# Minibinder variants against a Planctomycetia gamma-butyrobetaine hydroxylase-like domain

The starting design was an 89-residue minibinder that lay against its target through two helices and their neighboring loops. The target was a gamma-butyrobetaine hydroxylase-like N-terminal domain-containing protein from Planctomycetia. All structures and outcomes here were computed, not measured.

Target sequence: MSQPTPTGIERLPERRLRIAWSDGQTREYSARELRGACPCASCREKQSAPPPSPLQLNVLSEAETLPLEIIGMAPVGSYAYRIHFSDGHNTGLFTFERLRELGESA

Starting design: GHFGFFNHNGGSGGMSFFEKADMFEQVYEVLRRAIRGDMKMKFDIREFEREMRELLRMMERMARRMGSRRALRIVRRKRRALRRLLRER

Here is the predicted structure of the unmutated complex.
């Protein structure tokens, strides 16, 4: 197999995730990193959206200070996870290839 | 050691029709890259096909309960697209 596969998943403190891989490596991810890399259509649409209108007040967003958690993960086939985030977002498909590109090697 | 986190009740039961359509498109793109040789995969394409067909069946049931002809057309278009893609193998 040319692509490593997950062999273990562990929640870590401070809203991080650890994935162990079949090639013996371990990678760690923050929930915010994964949320920001979500490939779903609504996330792509937000990337292309115009900036907020000039009528928007510059108020600190409470969401920017709230913790983002990974609530759950579900495998899709043998090649990806769908990840559910605490902000209700649950449609992002993270291929194992992509997960090997994200995060930090431990 | 294998683990399966696929939860039929939690995973598929919690998504709206349009969220399922988005998931279909994301899986479709992965399958297309796999067929074109842009991803190397050990497992049989039949697993992708089975999962995508199940997703389409769930979307069809939802569209019928909604009474939405537009939603049914979306399902039919995606089913045709999947058939065409699988012929490219």
């Amino acid at each position: 197999m040319s692509q490593p596969t997950p062999t273990g998943i562990e929640r870590l403190p401070e809203r991080r995730l650890r994935i162990a891989w079949s090639d013996g490596q371990t990678r760690e991810y923050s929930a915010r990193e994964l949320r920001g890399a979500c490939p779903c259509a609504s996330c792509r649409e937000k990337q292309s959206a115009p900036p907020p209108s000039p009528l928007q007040l510059n108020v600190l967003s409470e969401a920017e200070t709230l913790p983002l958690e990974i609530i759950g993960m579900a495998p899709v086939g043998s090649y990806a996870y769908r990840i559910h985030f605490s902000d209700g977002h649950n449609t992002g498909l993270f291929t194992f290839e992509r997960l090997r590109e994200l995060g930090e090697s431990a | 050691g294998h683990f399966g986190f696929f939860n039929h009740n939690g995973g598929s039961g919690g998504m709206s029709f349009f969220e399922k359509a988005d998931m279909f498109e994301q899986v479709y793109e992965v399958l297309r890259r796999a067929i074109r040789g842009d991803m190397k995969m050990k497992f049989d394409i039949r697993e992708f096909e089975r999962e995508m067909r199940e997703l389409l069946r769930m979307m069809e049931r939802m569209a019928r309960r909604m009474g939405s002809r537009r939603a049914l057309r979306i399902v039919r278009r995606k089913r045709r697209a999947l058939r065409r893609l699988l012929r490219e193998r």

In the binder's opening loop, Phe3, Phe5 and Phe6 covered the target's Ile9, Pro75 and Tyr81. The first helix ran across the target's Cys40, Thr91 and Leu93, the following loop reached its Glu97, and the second helix met its Ser78 and Tyr79. Each variant was made from, and compared with, the baseline: the best design up to that point.

## Valine 30 to serine

With valine 30 changed to serine, predicted binding went down. In the first helix, valine had rested on the target's Thr95. The serine variant could not be placed reliably, so lost nonpolar contact is only a possible explanation.

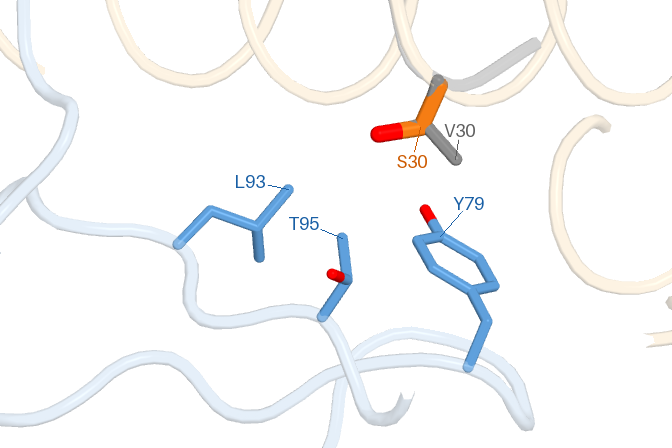
Valine 30 (old side chain, gray) to serine (new, orange), with target residues Tyr79, Leu93 and Thr95 in blue. Only one of the repeated predictions is pictured each time, with dashes for its possible hydrogen bonds; the text counts only contacts that most of the models share.

## Glutamate 51 to arginine

Changing glutamate 51 to arginine was predicted to be neutral for binding. This second-helix position went from grazing the target's Gly77 to leaning on its Val76, without evident benefit. Glutamate stayed.

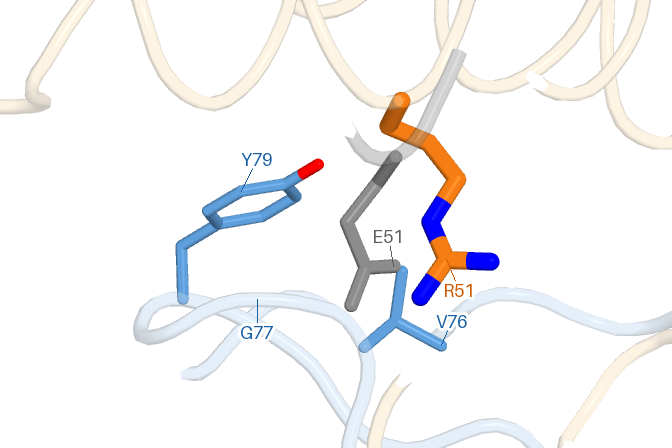
Glutamate 51 to arginine, near target Val76, Gly77 and Tyr79.

## Serine 12 to phenylalanine

Modelled affinity increased greatly when serine 12 became phenylalanine. Serine had made no lasting contact from the opening loop, whereas the ring settled on the target's Val76. The binder also gained a hydrogen bond from its Gly13 backbone to target Arg82, and contact between its Lys40 and target Glu97. Covering the hydrophobic valine probably anchored a flexible, glycine-rich loop. This variant became the baseline.

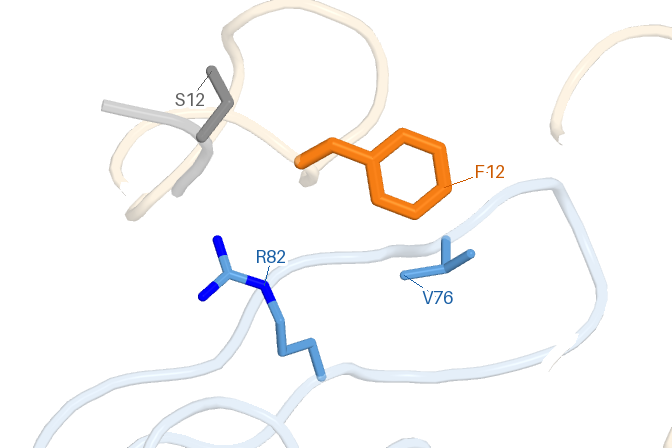
Serine 12 to phenylalanine, near target Val76 and Arg82.

## Glycine 10 to isoleucine and phenylalanine 43 to lysine

Changing glycine 10 to isoleucine and phenylalanine 43 to lysine brought predicted binding down. Position 10 only brushed the target's Pro75 either way. Between the helices, lysine gave up the ring's contact with target Tyr79, and neighboring binder residues lost contacts with the target's Gln3, Phe96 and Glu97. That points to the lysine, though it was not tested alone.

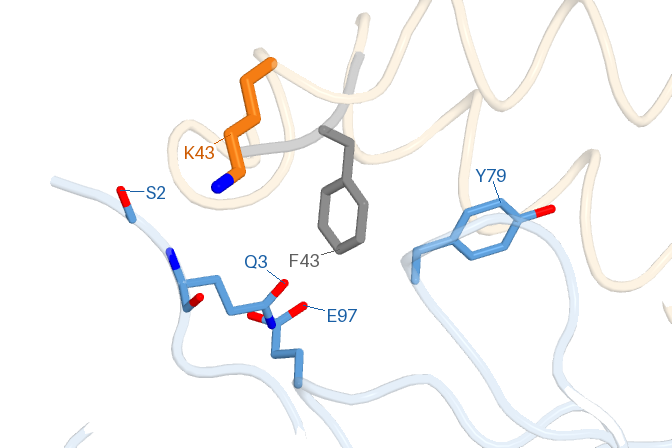
Phenylalanine 43 to lysine, with target Ser2, Gln3, Tyr79 and Glu97.

## Glycine 11 to proline and phenylalanine 48 to valine

Glycine 11 to proline with phenylalanine 48 to valine was a predicted gain for binding. Proline kept a backbone hydrogen bond to the target's Arg82 and added contact with its Val76, perhaps also stiffening the loop. In the second helix, valine still met target Tyr79. The binder's Val30 shifted from target Thr95 onto that tyrosine, while its Glu47 lost touch with it. Both changes were carried forward, their separate effects unknown.

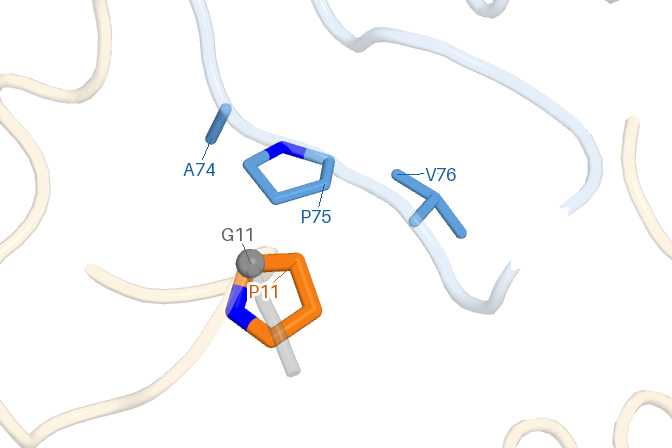
Glycine 11 to proline, near target Ala74, Pro75 and Val76.

## Valine 27 to leucine and phenylalanine 43 to valine

Computed affinity increased after valine 27 became leucine and phenylalanine 43 became valine. From the first helix, the longer leucine nestled against the target's Tyr79 and Leu93, which valine had scarcely reached. The binder's Val43 kept contact with that tyrosine, and its Glu47 regained it. Better filling of a hydrophobic gap is plausible, but neither change was isolated. Both entered the baseline.

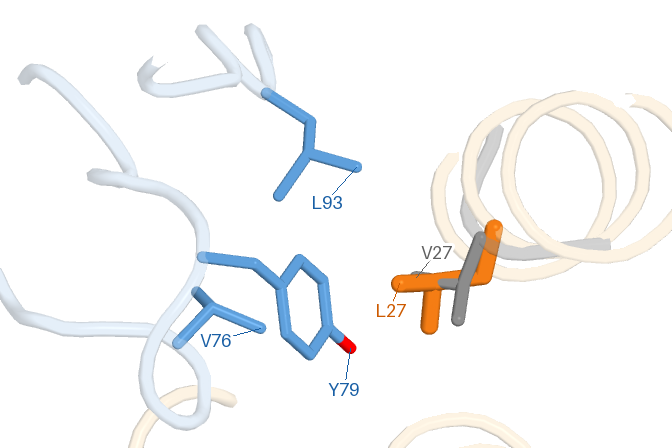
Valine 27 to leucine, near target Val76, Tyr79 and Leu93.

## Glycine 4 to phenylalanine and asparagine 7 to glycine

Glycine 4 to phenylalanine with asparagine 7 to glycine left predicted binding flat. Even with a ring, position 4 only skimmed the target around Gly72 and Met73, and position 7 lost a marginal contact with target Ala74. Neither loop change was kept.

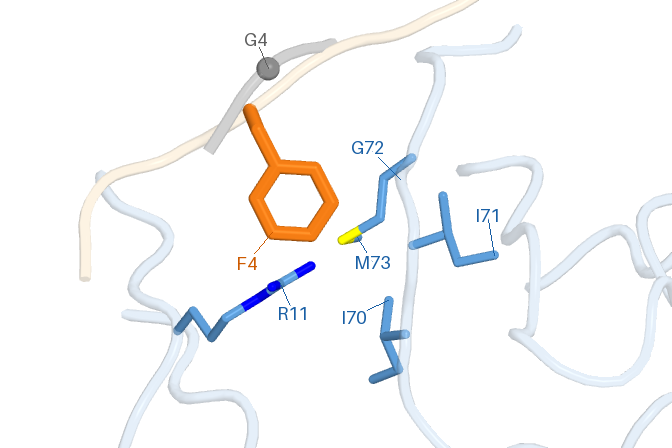
Glycine 4 to phenylalanine, near target Ile71, Gly72 and Met73.

## Glutamine 26 to isoleucine

Glutamine 26 to isoleucine was a loss for modelled binding. Isoleucine still touched the target's Pro39, Cys40 and Leu93, but could not replace the amide's hydrogen bonds to the target backbone at Thr91 and Leu93. One helical turn away, the binder's Asp22 lost its hold on target Cys40 and Ala41. A new hydrogen bond from binder Glu19 to target Asn90 apparently did not compensate.

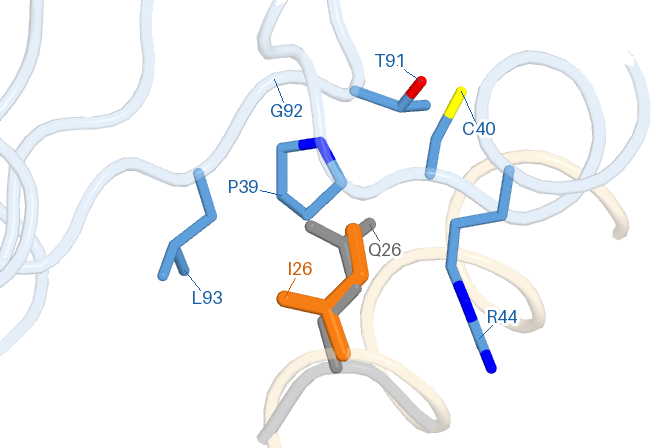
Glutamine 26 to isoleucine, near target Pro39, Cys40, Thr91 and Leu93.

## Asparagine 7 to serine

Expected affinity was maintained when asparagine 7 became serine. Only the faint contact with target Ala74 disappeared, suggesting that it contributed little. The baseline stood.

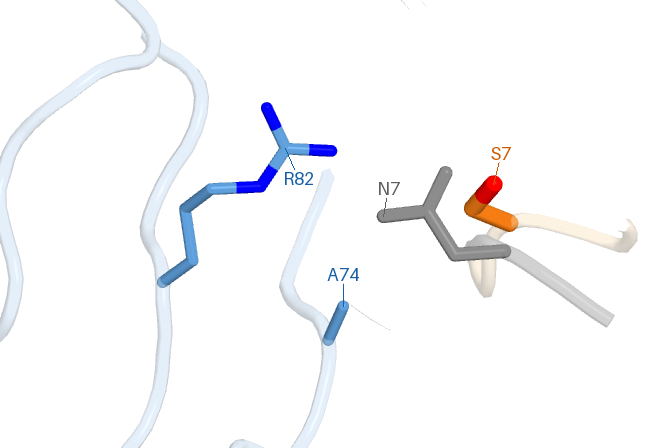
Asparagine 7 to serine, with target Ala74 and Arg82.

## Phenylalanine 5 to leucine and methionine 15 to glutamine

Predicted binding stayed level on changing phenylalanine 5 to leucine and methionine 15 to glutamine. Leucine kept contact with the target's Ile9 and formed a backbone hydrogen bond with its Met73, but no longer covered its Pro75 or Tyr81. Glutamine loosened the loop's contact with target Arg82 and Thr91. The thinner interface does not readily explain the unchanged outcome. Neither change was retained.

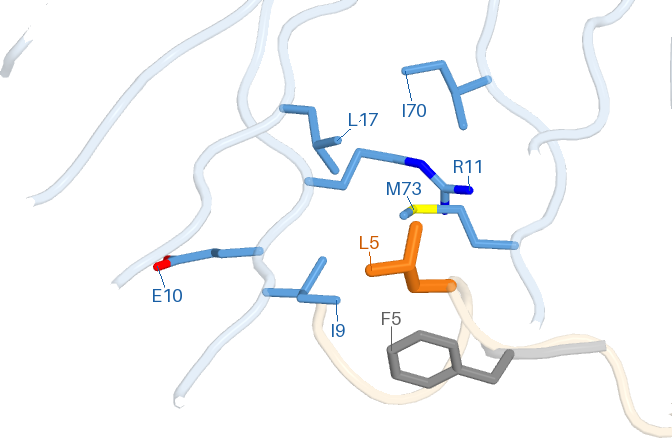
Phenylalanine 5 to leucine, with the old binder overlaid on the new pose, near target Ile9 and Met73.

## Glutamate 19 to aspartate and glutamate 51 to tryptophan

Glutamate 19 to aspartate with glutamate 51 to tryptophan was a predicted loss. Position 19, in the first helix, still met target Thr91. In this baseline, the binder's Glu51 hydrogen-bonded to the target's Tyr79 and Gly77 backbone. Tryptophan lay against target Val76 and Gly77 without either bond, which was the likelier cause.

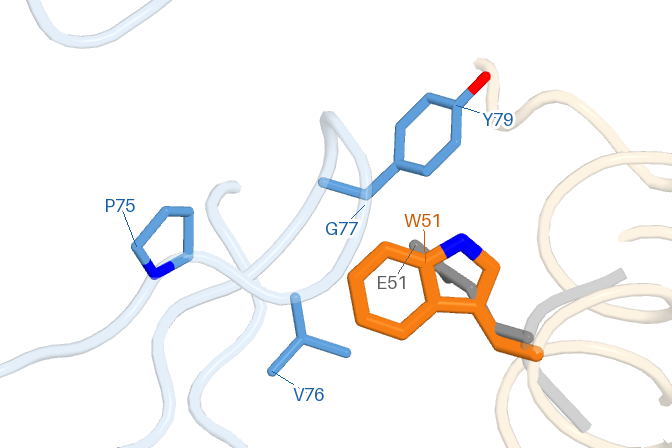
Glutamate 51 to tryptophan, near target Val76, Gly77 and Tyr79.

## Proline 11 to glutamate and lysine 42 to isoleucine

Modelled affinity held steady after proline 11 became glutamate and lysine 42 became isoleucine. Glutamate preserved proline's contacts and added a hydrogen bond to the target's Gly77 backbone. Position 42 held target Gln3 through its own backbone, which may explain its tolerance. The baseline was unchanged.

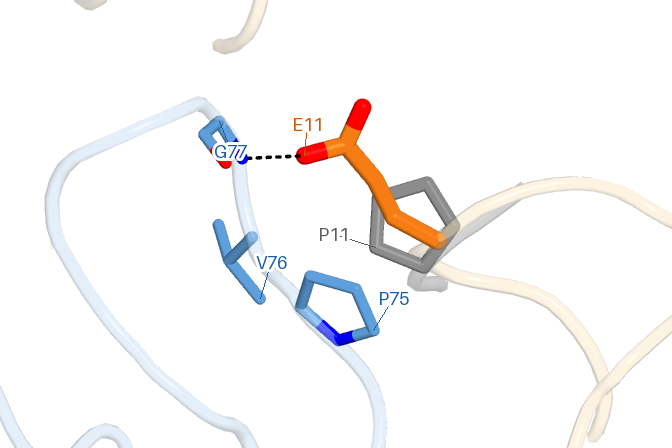
Proline 11 to glutamate, near target Pro75, Val76 and Gly77.

## Glutamate 19 to asparagine and lysine 42 to arginine

With glutamate 19 changed to asparagine and lysine 42 to arginine, computed binding was flat. The contact with target Thr91 and the backbone bond to target Gln3 both survived, so neither seemed to need the original side chain. The pair was not adopted.

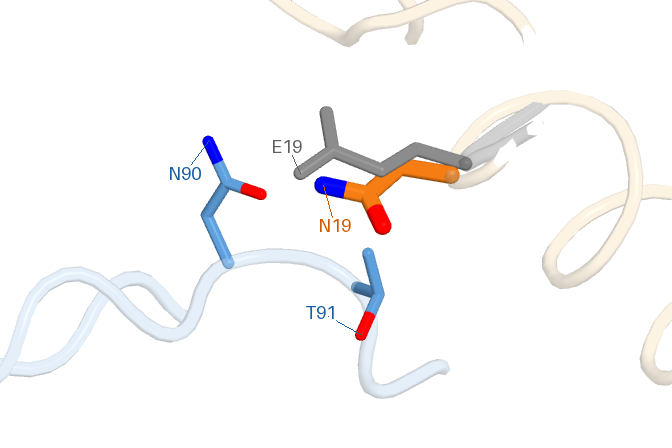
Glutamate 19 to asparagine, near target Asn90 and Thr91.

## Leucine 27 to phenylalanine and lysine 40 to arginine

Leucine 27 to phenylalanine with lysine 40 to arginine was a loss for predicted binding. The ring reached the target's Val76 while the binder's Pro11 and Phe12 lost contact with it, suggesting crowding. Arginine kept a backbone bond to target Glu97 but lost lysine's close fit there and its salt bridge to target Glu101. Either change could have been responsible.

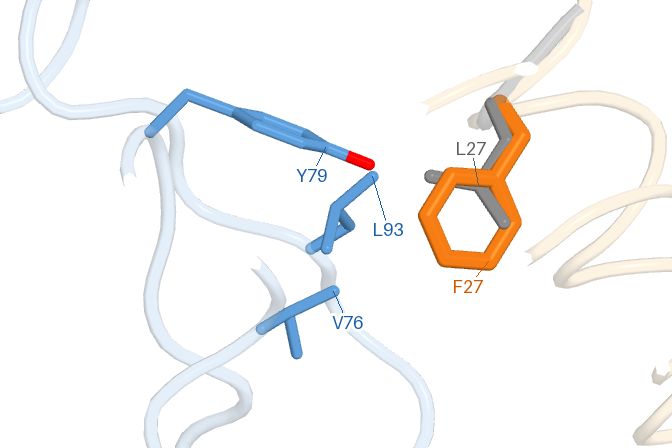
Leucine 27 to phenylalanine, near target Val76, Tyr79 and Leu93.

## Leucine 27 to tryptophan

Expected affinity decreased when leucine 27 became tryptophan. The side chain traded the target's Tyr79 for its Val76, and the binder's Phe6 and Met23 each lost some target contact. The site appeared too small for a bulky aromatic residue.

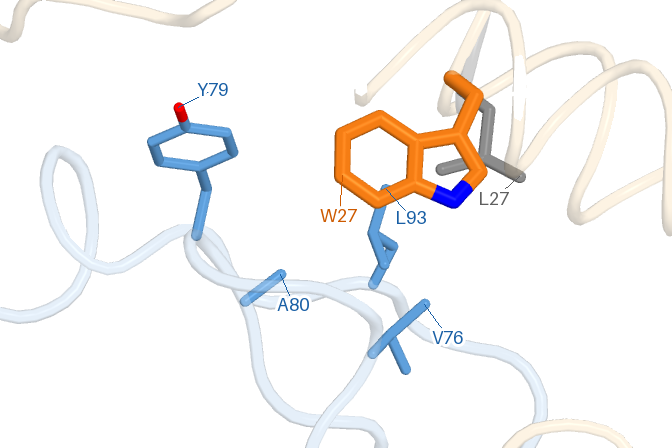
Leucine 27 to tryptophan, with target Val76, Tyr79 and Leu93.

## Asparagine 7 to glutamine and glutamate 47 to tryptophan

Changing asparagine 7 to glutamine and glutamate 47 to tryptophan sent predicted binding down. Position 7 remained peripheral. In the second helix, glutamate had fitted against the target's Gly77, Ser78 and Tyr79, hydrogen-bonding to the serine's backbone and side chain. Tryptophan found no stable contact, which probably explains the drop.

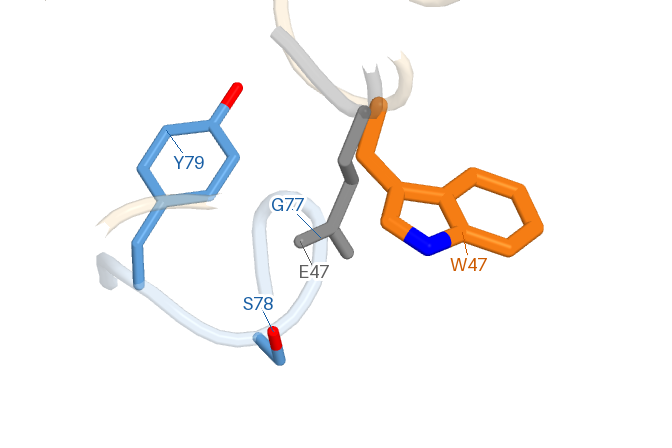
Glutamate 47 to tryptophan, with target Gly77, Ser78 and Tyr79.

## The final design and what the target favors

The best design overall combined glycine 11 to proline, serine 12 to phenylalanine, valine 27 to leucine, and phenylalanines 43 and 48 to valine. It was predicted to bind far better than the start, with a confidently modelled interface.

Final design: GHFGFFNHNGPFGGMSFFEKADMFEQLYEVLRRAIRGDMKMKVDIREVEREMRELLRMMERMARRMGSRRALRIVRRKRRALRRLLRER

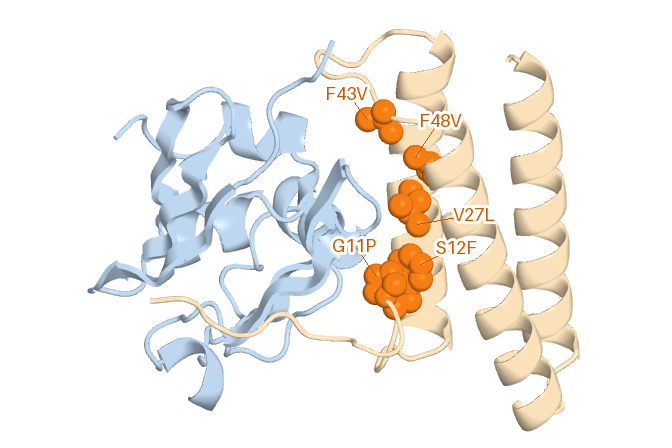
The final complex, with the target pale blue, the binder pale orange and side chains that differ from the start as orange spheres.

The predictions favor hydrophobic cover for the target's Val76, Tyr79 and Leu93. Phenylalanine at binder position 12 had the clearest support. Leucine at 27, proline at 11 and valines at 43 and 48 were favored within paired changes, and valine outdid serine at 30. The binder's Phe3, Phe5, Phe6 and Met41 supplied further broad nonpolar contact.

They also favor polar side chains that reach the target's backbone: glutamine at binder position 26 and, less certainly, glutamates at 47 and 51. Positions 7, 19 and 42 appeared tolerant. They argue against large rings at 27 and isoleucine at 26, and, on the evidence of paired changes, against lysine at 43 and tryptophan at 47 or 51.